# Reshaping a minibinder against an HTH asnC-type domain-containing protein

Our target is an HTH asnC-type domain-containing protein from Actinomycetota.

Target sequence, possibly a single domain: MAAALDEKDCAILAELQERGDMPNVELARRVELSPAATLRRVQRLRADGVIEAVRAVVSPEEAGLSLEAFVLVSLDEHTTRGDVAFQRALAAMPNVVRADNVTGQEDALIHVVAADAKELQRVLLALSRSGVQRFTTMLKLQTFKPPTPLPLRPSVRSSPARSRSRGA

Starting minibinder: SNSVTASTTQERDKDGNWTVTVTFKDDKGEVAQFREDYTKKEIEEKEGEERETTVTVGGHKFLIHIYFDAEDVLLVAFPRLTESQ

In silico complex, binder last:
Amino acid sequence: MAAALDEKDCAILAELQERGDMPNVELARRVELSPAATLRRVQRLRADGVIEAVRAVVSPEEAGLSLEAFVLVSLDEHTTRGDVAFQRALAAMPNVVRADNVTGQEDALIHVVAADAKELQRVLLALSRSGVQRFTTMLKLQTFKPPTPLPLRPSVRSSPARSRSRGA
Amino acid sequence: SNSVTASTTQERDKDGNWTVTVTFKDDKGEVAQFREDYTKKEIEEKEGEERETTVTVGGHKFLIHIYFDAEDVLLVAFPRLTESQ
């Protein structure tokens, strides 16, 4: 946690999280900065890694990947070597769109997309061969809440001491 | 609502034997389980075989599709149309 974000940085990030392809002139207008100042802030936020990437968000269903599943995985080995081997296997599985090491009784939570049951089967088979001892597959039925922008706050600054006066 | 959902757990032991379990839940918790056990030898003997079976739980039909690969058994339960109305 290294980045100190001021109020304008948070406003820029809020706008770009809603529309990542927003033209810089429009962004500047919305956050009440000059285009030059806005561009410099965006470049810094990218250079500092606060903006990790700008990507299209694609609907799996509209793109023909209408099956989604979440898979809880327990690995055969709970070692660094086993974790690295699993990570390498996941990198070769394009239908695995996210995978996180998690706490709890299981080791990882895997997010899979597929066009049909046959494709999903192939993904699950690949997982079963990747050092997995046990896995539980849960089909996604619907989205209750889509991904939303992160709730950002400016870094806290020391305020001048402005305590309420107590009558004395 | 009378919805029933399914999840599938597959677990391989050290000898290559698989247990596959489909757990069915409603809003009150687990209401049914479908389980099959396959030895490594059985899986090898069934290589390339596909099976489908239908299970009815709480008036909802689920198709259980089982595939056998030389080293693995894959079981995927899909929630399907209810036939209860």
């Amino acid at each position: 946690m290294a980045a100190a974000l001021d109020e304008k940085d948070c406003a820029i990030l809020a706008e770009l999280q809603e529309r990542g392809d927003m033209p810089n002139v429009e962004l500047a207008r919305r956050v009440e900065l000059s285009p030059a100042a806005t561009l410099r802030r965006v470049q810094r936020l990218r250079a500092d890694g606060v903006i990790e990437a700008v990507r299209a968000v694609v609907s799996p269903e509209e793109a023909g990947l209408s099956l989604e599943a979440f898979v809880l995985v327990s690995l055969d080995e709970h070692t660094t070597r086993g974790d690295v081997a699993f990570q390498r296997a996941l990198a070769a599985m394009p239908n695995v769109v996210r995978a996180d090491n998690v706490t709890g009784q299981e080791d990882a939570l895997i997010h899979v997309v597929a066009a049909d049951a046959k494709e999903l089967q192939r993904v699950l088979l690949a997982l079963s061969r990747s050092g997995v001892q046990r896995f539980t597959t849960m089909l996604k039925l619907q989205t209750f809440k889509p991904p939303t922008p992160l709730p950002l706050r400016p870094s806290v600054r020391s305020s001048p001491a402005r305590s309420r006066s107590r009558g004395a | 609502s009378n919805s029933v959902t399914a999840s599938t757990t597959q677990e391989r032991d050290k000898d290559g034997n698989w247990t596959v379990t489909v757990t069915f839940k409603d809003d009150k918790g687990e209401v049914a389980q479908f389980r099959e056990d396959y030895t490594k030898k059985e899986i090898e003997e069934k290589e390339g075989e596909e099976r489908e079976t239908t299970v009815t739980v709480g008036g909802h039909k689920f198709l259980i599709h089982i595939y056998f690969d030389a080293e693995d058994v894959l079981l995927v339960a899909f929630p399907r149309l209810t036939e209860s109305q």

The structures and binding effects here are all predictions, and experiments might show something different.

## The strand pairing and the helix face

We begin by giving the binder p.Thr9Gln/p.Arg12Trp/p.Trp18Ala/p.Phe78Met. Thr9 contacts target Arg134 and Thr136, Arg12 forms a salt bridge with target Asp76, Trp18 rests on target Phe135, and Phe78 meets target Ala117 and Leu139. The consequence for predicted binding is a steep decline, so the starting design remains our incumbent, the best so far. No reliable complex emerges. Removing a charge pair and a large aromatic surface together probably costs too much.

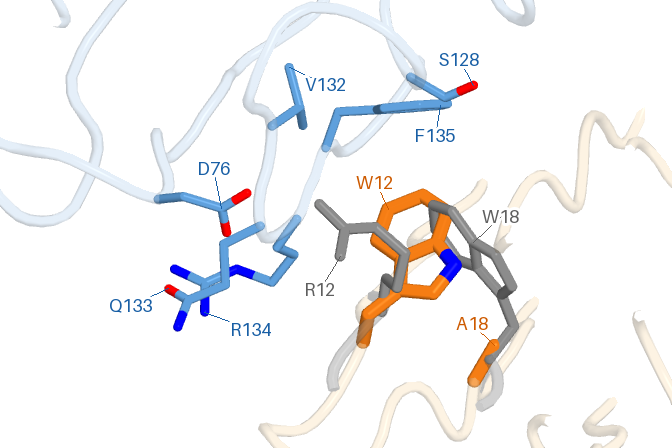
Here are p.Arg12Trp/p.Trp18Ala near target Asp76, Gln133 and Phe135, with old side chains gray, new ones orange and target residues blue. Here and below, any dashes link polar atoms that lie close in one sampled model; some don't hold up in repeat predictions, and the text doesn't count them.

Next comes p.Gln10Ala/p.Tyr67Glu/p.Asp69Gly/p.Ala77Ser. Gln10 pairs with target Phe135, Tyr67 leans on target Gln121, Asp69 contacts target Leu125 and Arg129, and Ala77 grazes target Leu139. The prediction places this candidate below the incumbent. Ala10 keeps the pairing and Ser77 hydrogen-bonds to target Gln121, but Glu67 and Gly69 hardly reach the target. Lost helix packing and the lost salt bridge to target Arg129 may outweigh the gains.

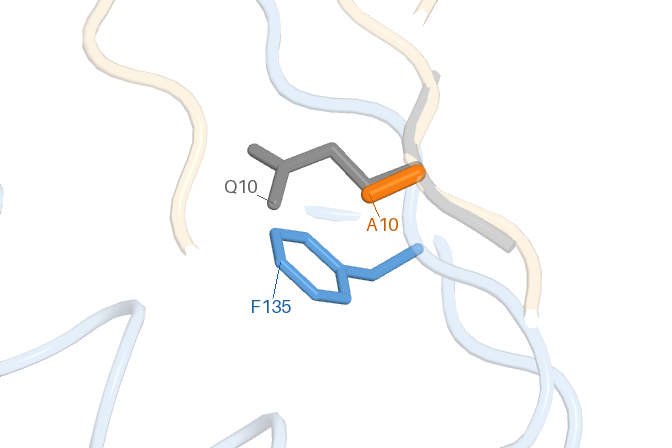
We see p.Gln10Ala beside target Phe135.

Now take p.Thr8Val/p.Tyr67Leu/p.Leu74Ala. Thr8 shares a backbone hydrogen bond with target Thr137, Tyr67 and Leu74 both touch target Gln121, and Leu74 also meets target Leu124. The direction of predicted binding is upward, and this becomes the incumbent. Val8 keeps the backbone bond, while binder Leu67 and Ala74 both reach target Leu125. Ala74 and binder His65 also gain backbone hydrogen bonds to target Gln121. Smaller side chains plausibly let the sheet settle against the helix, though no swap is tested alone.

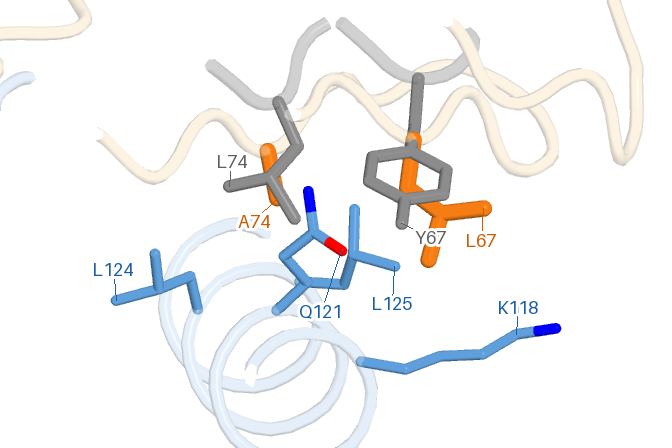
The swaps p.Leu74Ala/p.Tyr67Leu appear with target Gln121, Leu124 and Leu125.

On that design we try p.Gln10Met/p.Gln85Leu. Gln10 lies against target Phe135, and Gln85, at the binder's tip, just brushes target Leu141. For this variant, the interface is predicted to bind worse. Met10 preserves the local contacts and Leu85 finds no lasting partner, while binder Leu67 and Ala74 lose some helix packing. The binder may shift, but the local contacts don't tell us why.

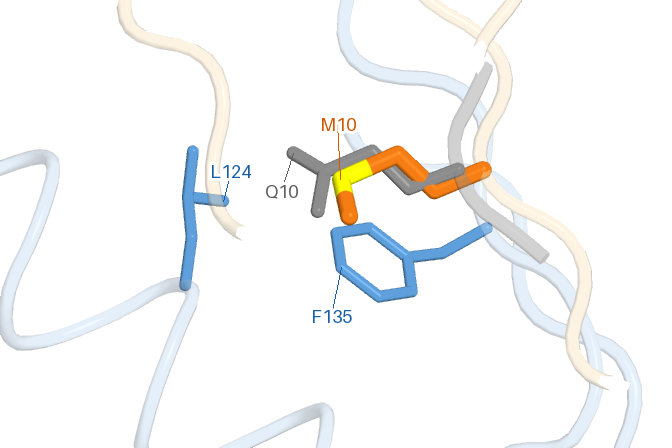
This is p.Gln10Met with target Leu124 and Phe135.

Consider p.Arg12Lys/p.Glu50Pro/p.Ala74Lys. Arg12 bonds to the target backbone at Ser128, Val132 and Gln133, Glu50 pairs with the charge of target Lys118, and Ala74 nestles against the helix. With these swaps, modelled binding weakens greatly, and the binder cannot be placed with confidence. Lysine at 74 probably crowds the helix, while proline removes a charge and could distort its strand.

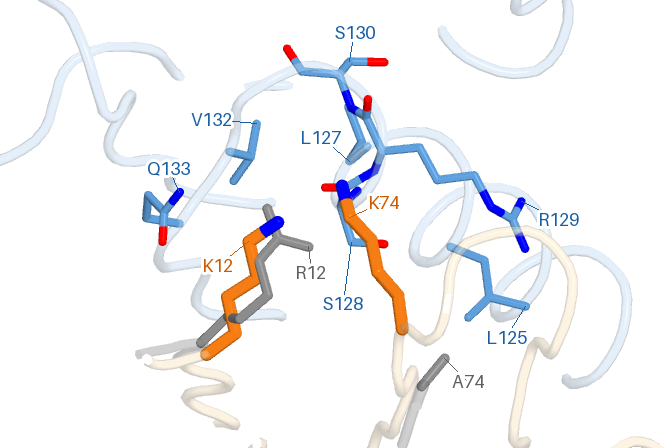
The variant is laid onto the earlier pose, showing p.Ala74Lys/p.Arg12Lys near target Leu125, Ser128 and Gln133.

## The sixth strand and its neighbours

Our next candidate is p.Arg12Lys/p.Phe78Ile. Arg12 holds those same backbone bonds, and Phe78 rests on target Leu139. This pair's consequence is improved predicted binding, and both swaps carry forward. Lys12 keeps only the backbone pairing with target Gln133. Ile78 touches the target's Leu67, Ala117 and Leu139, and binder Val76 trades target Leu139 for Ala117. A branched aliphatic side chain may fit this hydrophobic patch better, although either swap could be responsible.

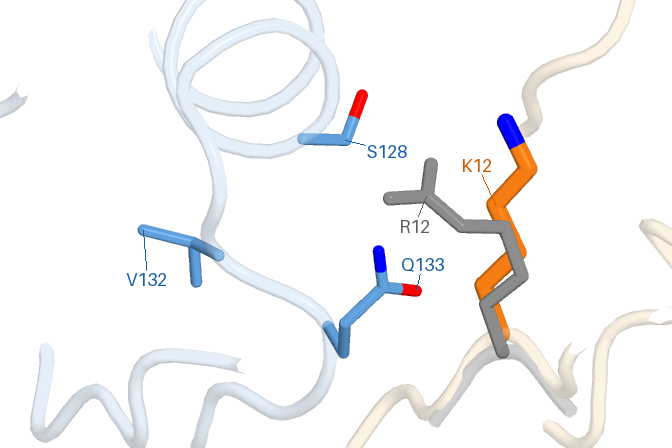
Here p.Arg12Lys sits by target Ser128, Val132 and Gln133.

We move to p.Leu67Phe/p.Asp72Ser/p.Ala77Glu/p.Ile78Pro. Binder Leu67 covers target Gln121 and Leu125, Asp72 forms a salt bridge with target Arg129, Ala77 skims target Leu139, and Ile78 fills the patch we just met. The prediction puts this far below the incumbent. Phe67 retains only target Gln121, Pro78 only target Leu139, and Ser72 and Glu77 make no stable contact. The backbone bonds to target Gln121 also vanish, suggesting that added bulk or a proline-bent strand unseats the sheet.

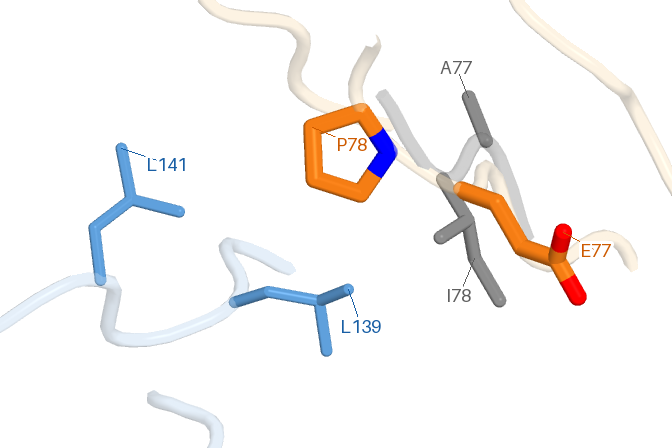
The old binder is laid onto the new pose, showing p.Ile78Pro/p.Ala77Glu near target Leu139 and Leu141.

What about p.Thr9Lys/p.Ala74Tyr/p.Val76Ile/p.Ala77Glu? Thr9 contacts target Arg134 and Thr136, Ala74 and Val76 lie along the helix around target Gln121, and Ala77 lightly meets target Leu139. In summary, predicted binding heads sharply downward. Without a dependable complex we can only infer a cause, but tyrosine at 74, like lysine earlier, seems too large for so close an approach.

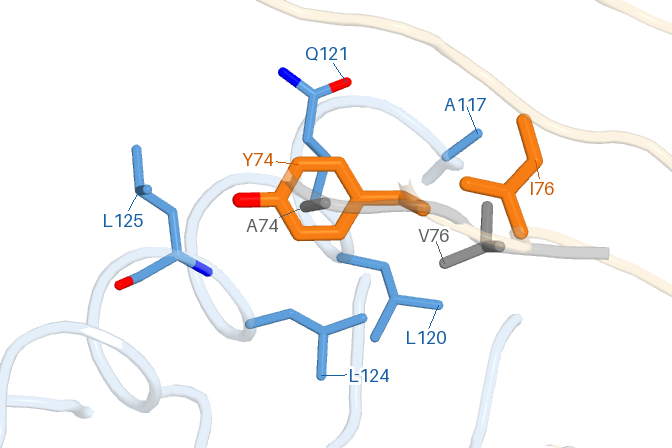
We see p.Ala74Tyr/p.Val76Ile against target Ala117, Leu120, Gln121, Leu124 and Leu125.

Then comes p.Val8His/p.Gln10Tyr/p.Glu50Leu. Val8 and Gln10 pair with the backbone of target Thr137 and Phe135, and Glu50 engages target Lys118. This variant's interface is expected to bind far worse, and its arrangement is uncertain. The new rings may disturb strand pairing, and leucine cannot replace a salt bridge.

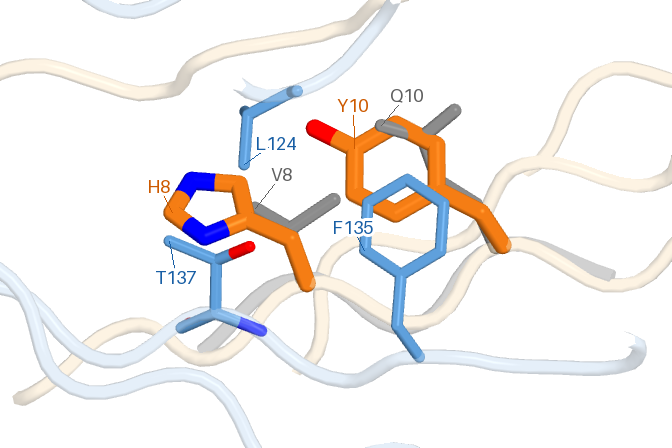
The swaps p.Gln10Tyr/p.Val8His appear with target Leu124, Phe135 and Thr137.

Now we try p.Lys12Arg/p.Val73Trp/p.Val76Ala. Lys12 pairs with target Gln133, Val73 grazes target Leu125, and Val76 sits on target Ala117, Leu120 and Gln121. With these changes, computed binding weakens a great deal. Arg12 regains its salt bridge to target Asp76, and Trp73 finds no steady partner. Binder Ala76 now meets target Leu124 and Leu125, while Ala74 moves to target Ser128. The sheet appears to slide along the helix, perhaps because valine had held it in register.

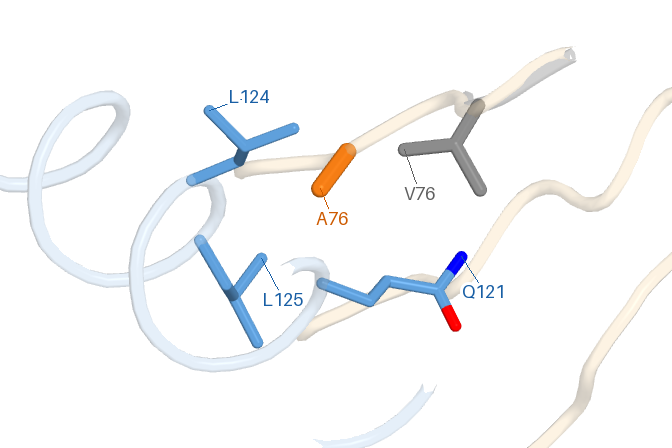
With the old binder laid onto the new pose, p.Val76Ala appears beside target Gln121, Leu124 and Leu125.

## Across the binder's sheet

Take p.Gln10Glu/p.Leu67Pro/p.Pro79Asp. Gln10 contacts target Phe135, binder Leu67 touches target Gln121 and Leu125, and Pro79 brushes target Leu139 and Leu141. The predicted consequence is much poorer binding, with no trustworthy placement. Proline likely disrupts the fifth strand, and the new negative charges may sit poorly beside hydrophobic residues.

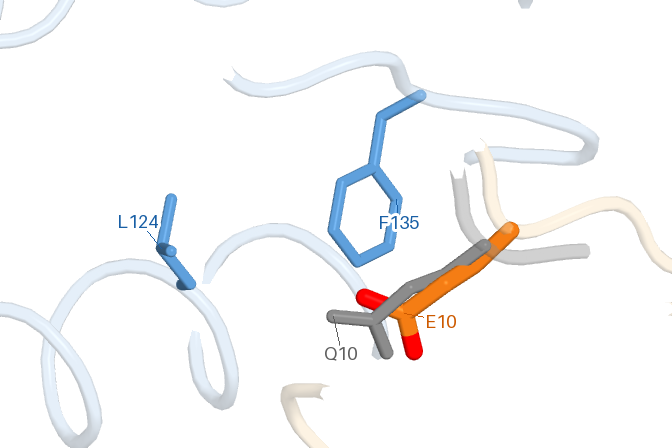
This is p.Gln10Glu near target Leu124 and Phe135.

Next is p.Lys41Glu/p.His60Glu/p.Val76Ile. Lys41 and His60 have no lasting target contact, while Val76 meets target Ala117, Leu120 and Gln121. The prediction places this about level with the incumbent, which we keep. Neither glutamate engages the target, and Ile76 touches the same residues as valine, so this site apparently tolerates a slightly larger branched side chain.

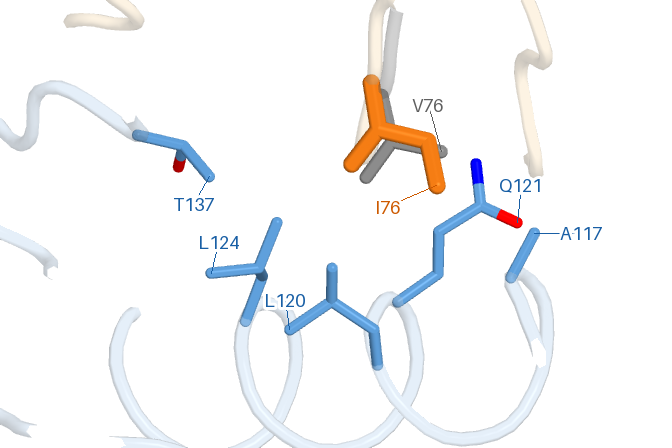
Here p.Val76Ile faces target Ala117, Leu120 and Gln121.

Consider p.Thr21Ile/p.Glu52Thr/p.His60Glu/p.Ile66Val. Of the old residues, only Ile66 touches the target, faintly, at Gln121. Predicted binding moves upward, and all four swaps enter the incumbent. Val66 keeps that faint touch, the others still make no steady contact, and binder Asp72 loses its salt bridge to target Arg129. The contacts don't explain the gain. Strand-favoring isoleucine and threonine might stabilize the sheet, but that is conjecture.

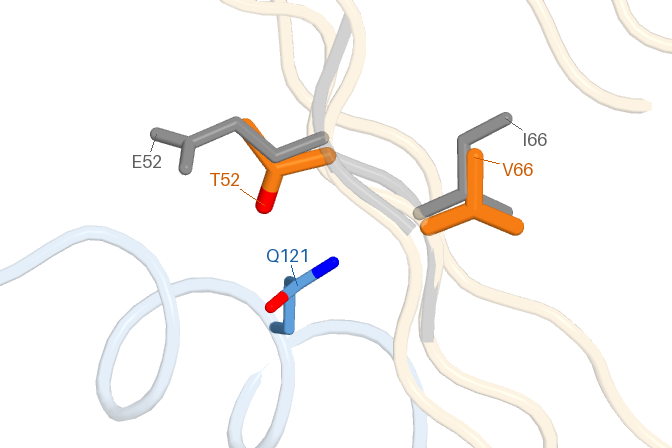
We see p.Ile66Val/p.Glu52Thr with target Gln121.

From there we try p.Val8Ala/p.Thr9Ile/p.Leu67Asn/p.Ala77Gly. Val8 pairs with target Thr137, Thr9 hydrogen-bonds to target Thr136, binder Leu67 lies on target Gln121 and Leu125, and Ala77 skims target Leu139. For this candidate, the interface is predicted to bind far worse, and no convincing complex forms. Losing a hydroxyl and a hydrophobic contact could contribute, as could strands loosened by alanine and glycine.

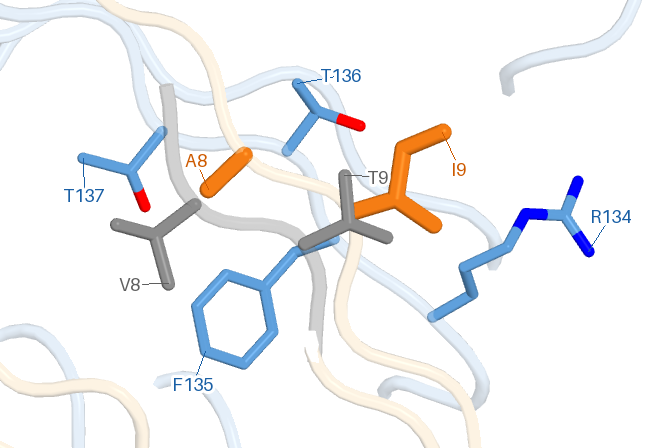
The swaps p.Thr9Ile/p.Val8Ala lie alongside target Arg134 through Thr137.

Now take p.Thr5Val/p.Lys12Asn. Thr5 just reaches target Leu141, while Lys12 both pairs with and rests against target Gln133. With this pair, predicted binding weakens severely. Val5 has no stable contact. Asn12 keeps the pairing and adds a bond to the backbone of target Val132, but loses the packing. Binder Val76 and Ile78 lose target Ala117 and Leu67, respectively. A long side chain at 12 may help seat the binder, though we can't separate the swaps.

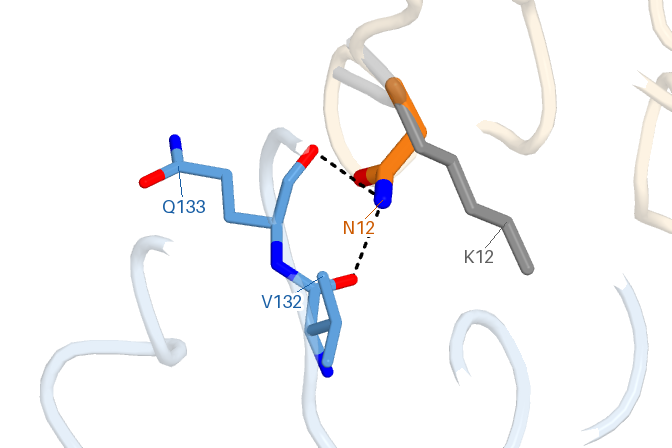
Here p.Lys12Asn appears beside target Val132 and Gln133.

## The whole interface

Our best design carries p.Thr8Val/p.Arg12Lys/p.Thr21Ile/p.Glu52Thr/p.His60Glu/p.Ile66Val/p.Tyr67Leu/p.Leu74Ala/p.Phe78Ile, and is predicted to bind far better than the start, with a confidently modelled interface.

Its sequence: SNSVTASVTQEKDKDGNWTVIVTFKDDKGEVAQFREDYTKKEIEEKEGEERTTTVTVGGEKFLIHVLFDAEDVALVAIPRLTESQ

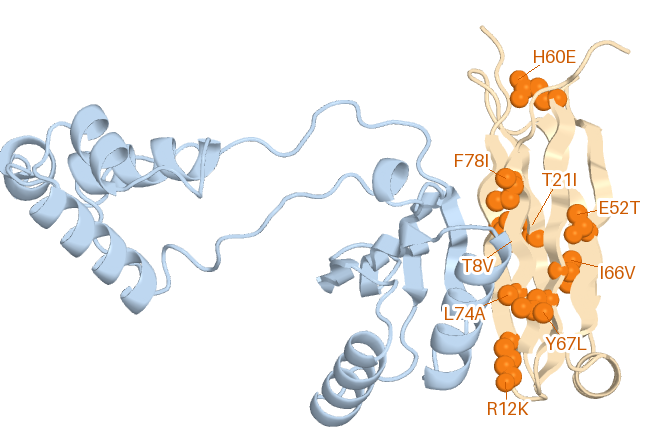
The whole final complex shows the target in pale blue, the binder in pale orange, and side chains that differ from the start as orange spheres.

So what does this target want? The predictions favor a binder strand whose positions 8, 10 and 12 pair with the backbone of target Thr137, Phe135 and Gln133. They favor threonine at 9 for target Thr136, glutamine at 10, a long basic side chain at 12, and tryptophan at 18 over target Phe135.

Against the target's helix, they favor compact hydrophobic residues: leucine at 67, alanine at 74, and valine or isoleucine at 76, leaving target Gln121 within reach of the binder's backbone. Isoleucine at 78 covers the target's Leu67 and Leu139, and acidic residues at 11, 50 and 69 meet target Arg134, Lys118 and Arg129.

The predictions disfavor bulk at 74, shrinking 76, prolines at 50, 67 or 78, and replacing binder Gln10 or Leu67. Since every candidate combines several swaps, each of these preferences remains an inference.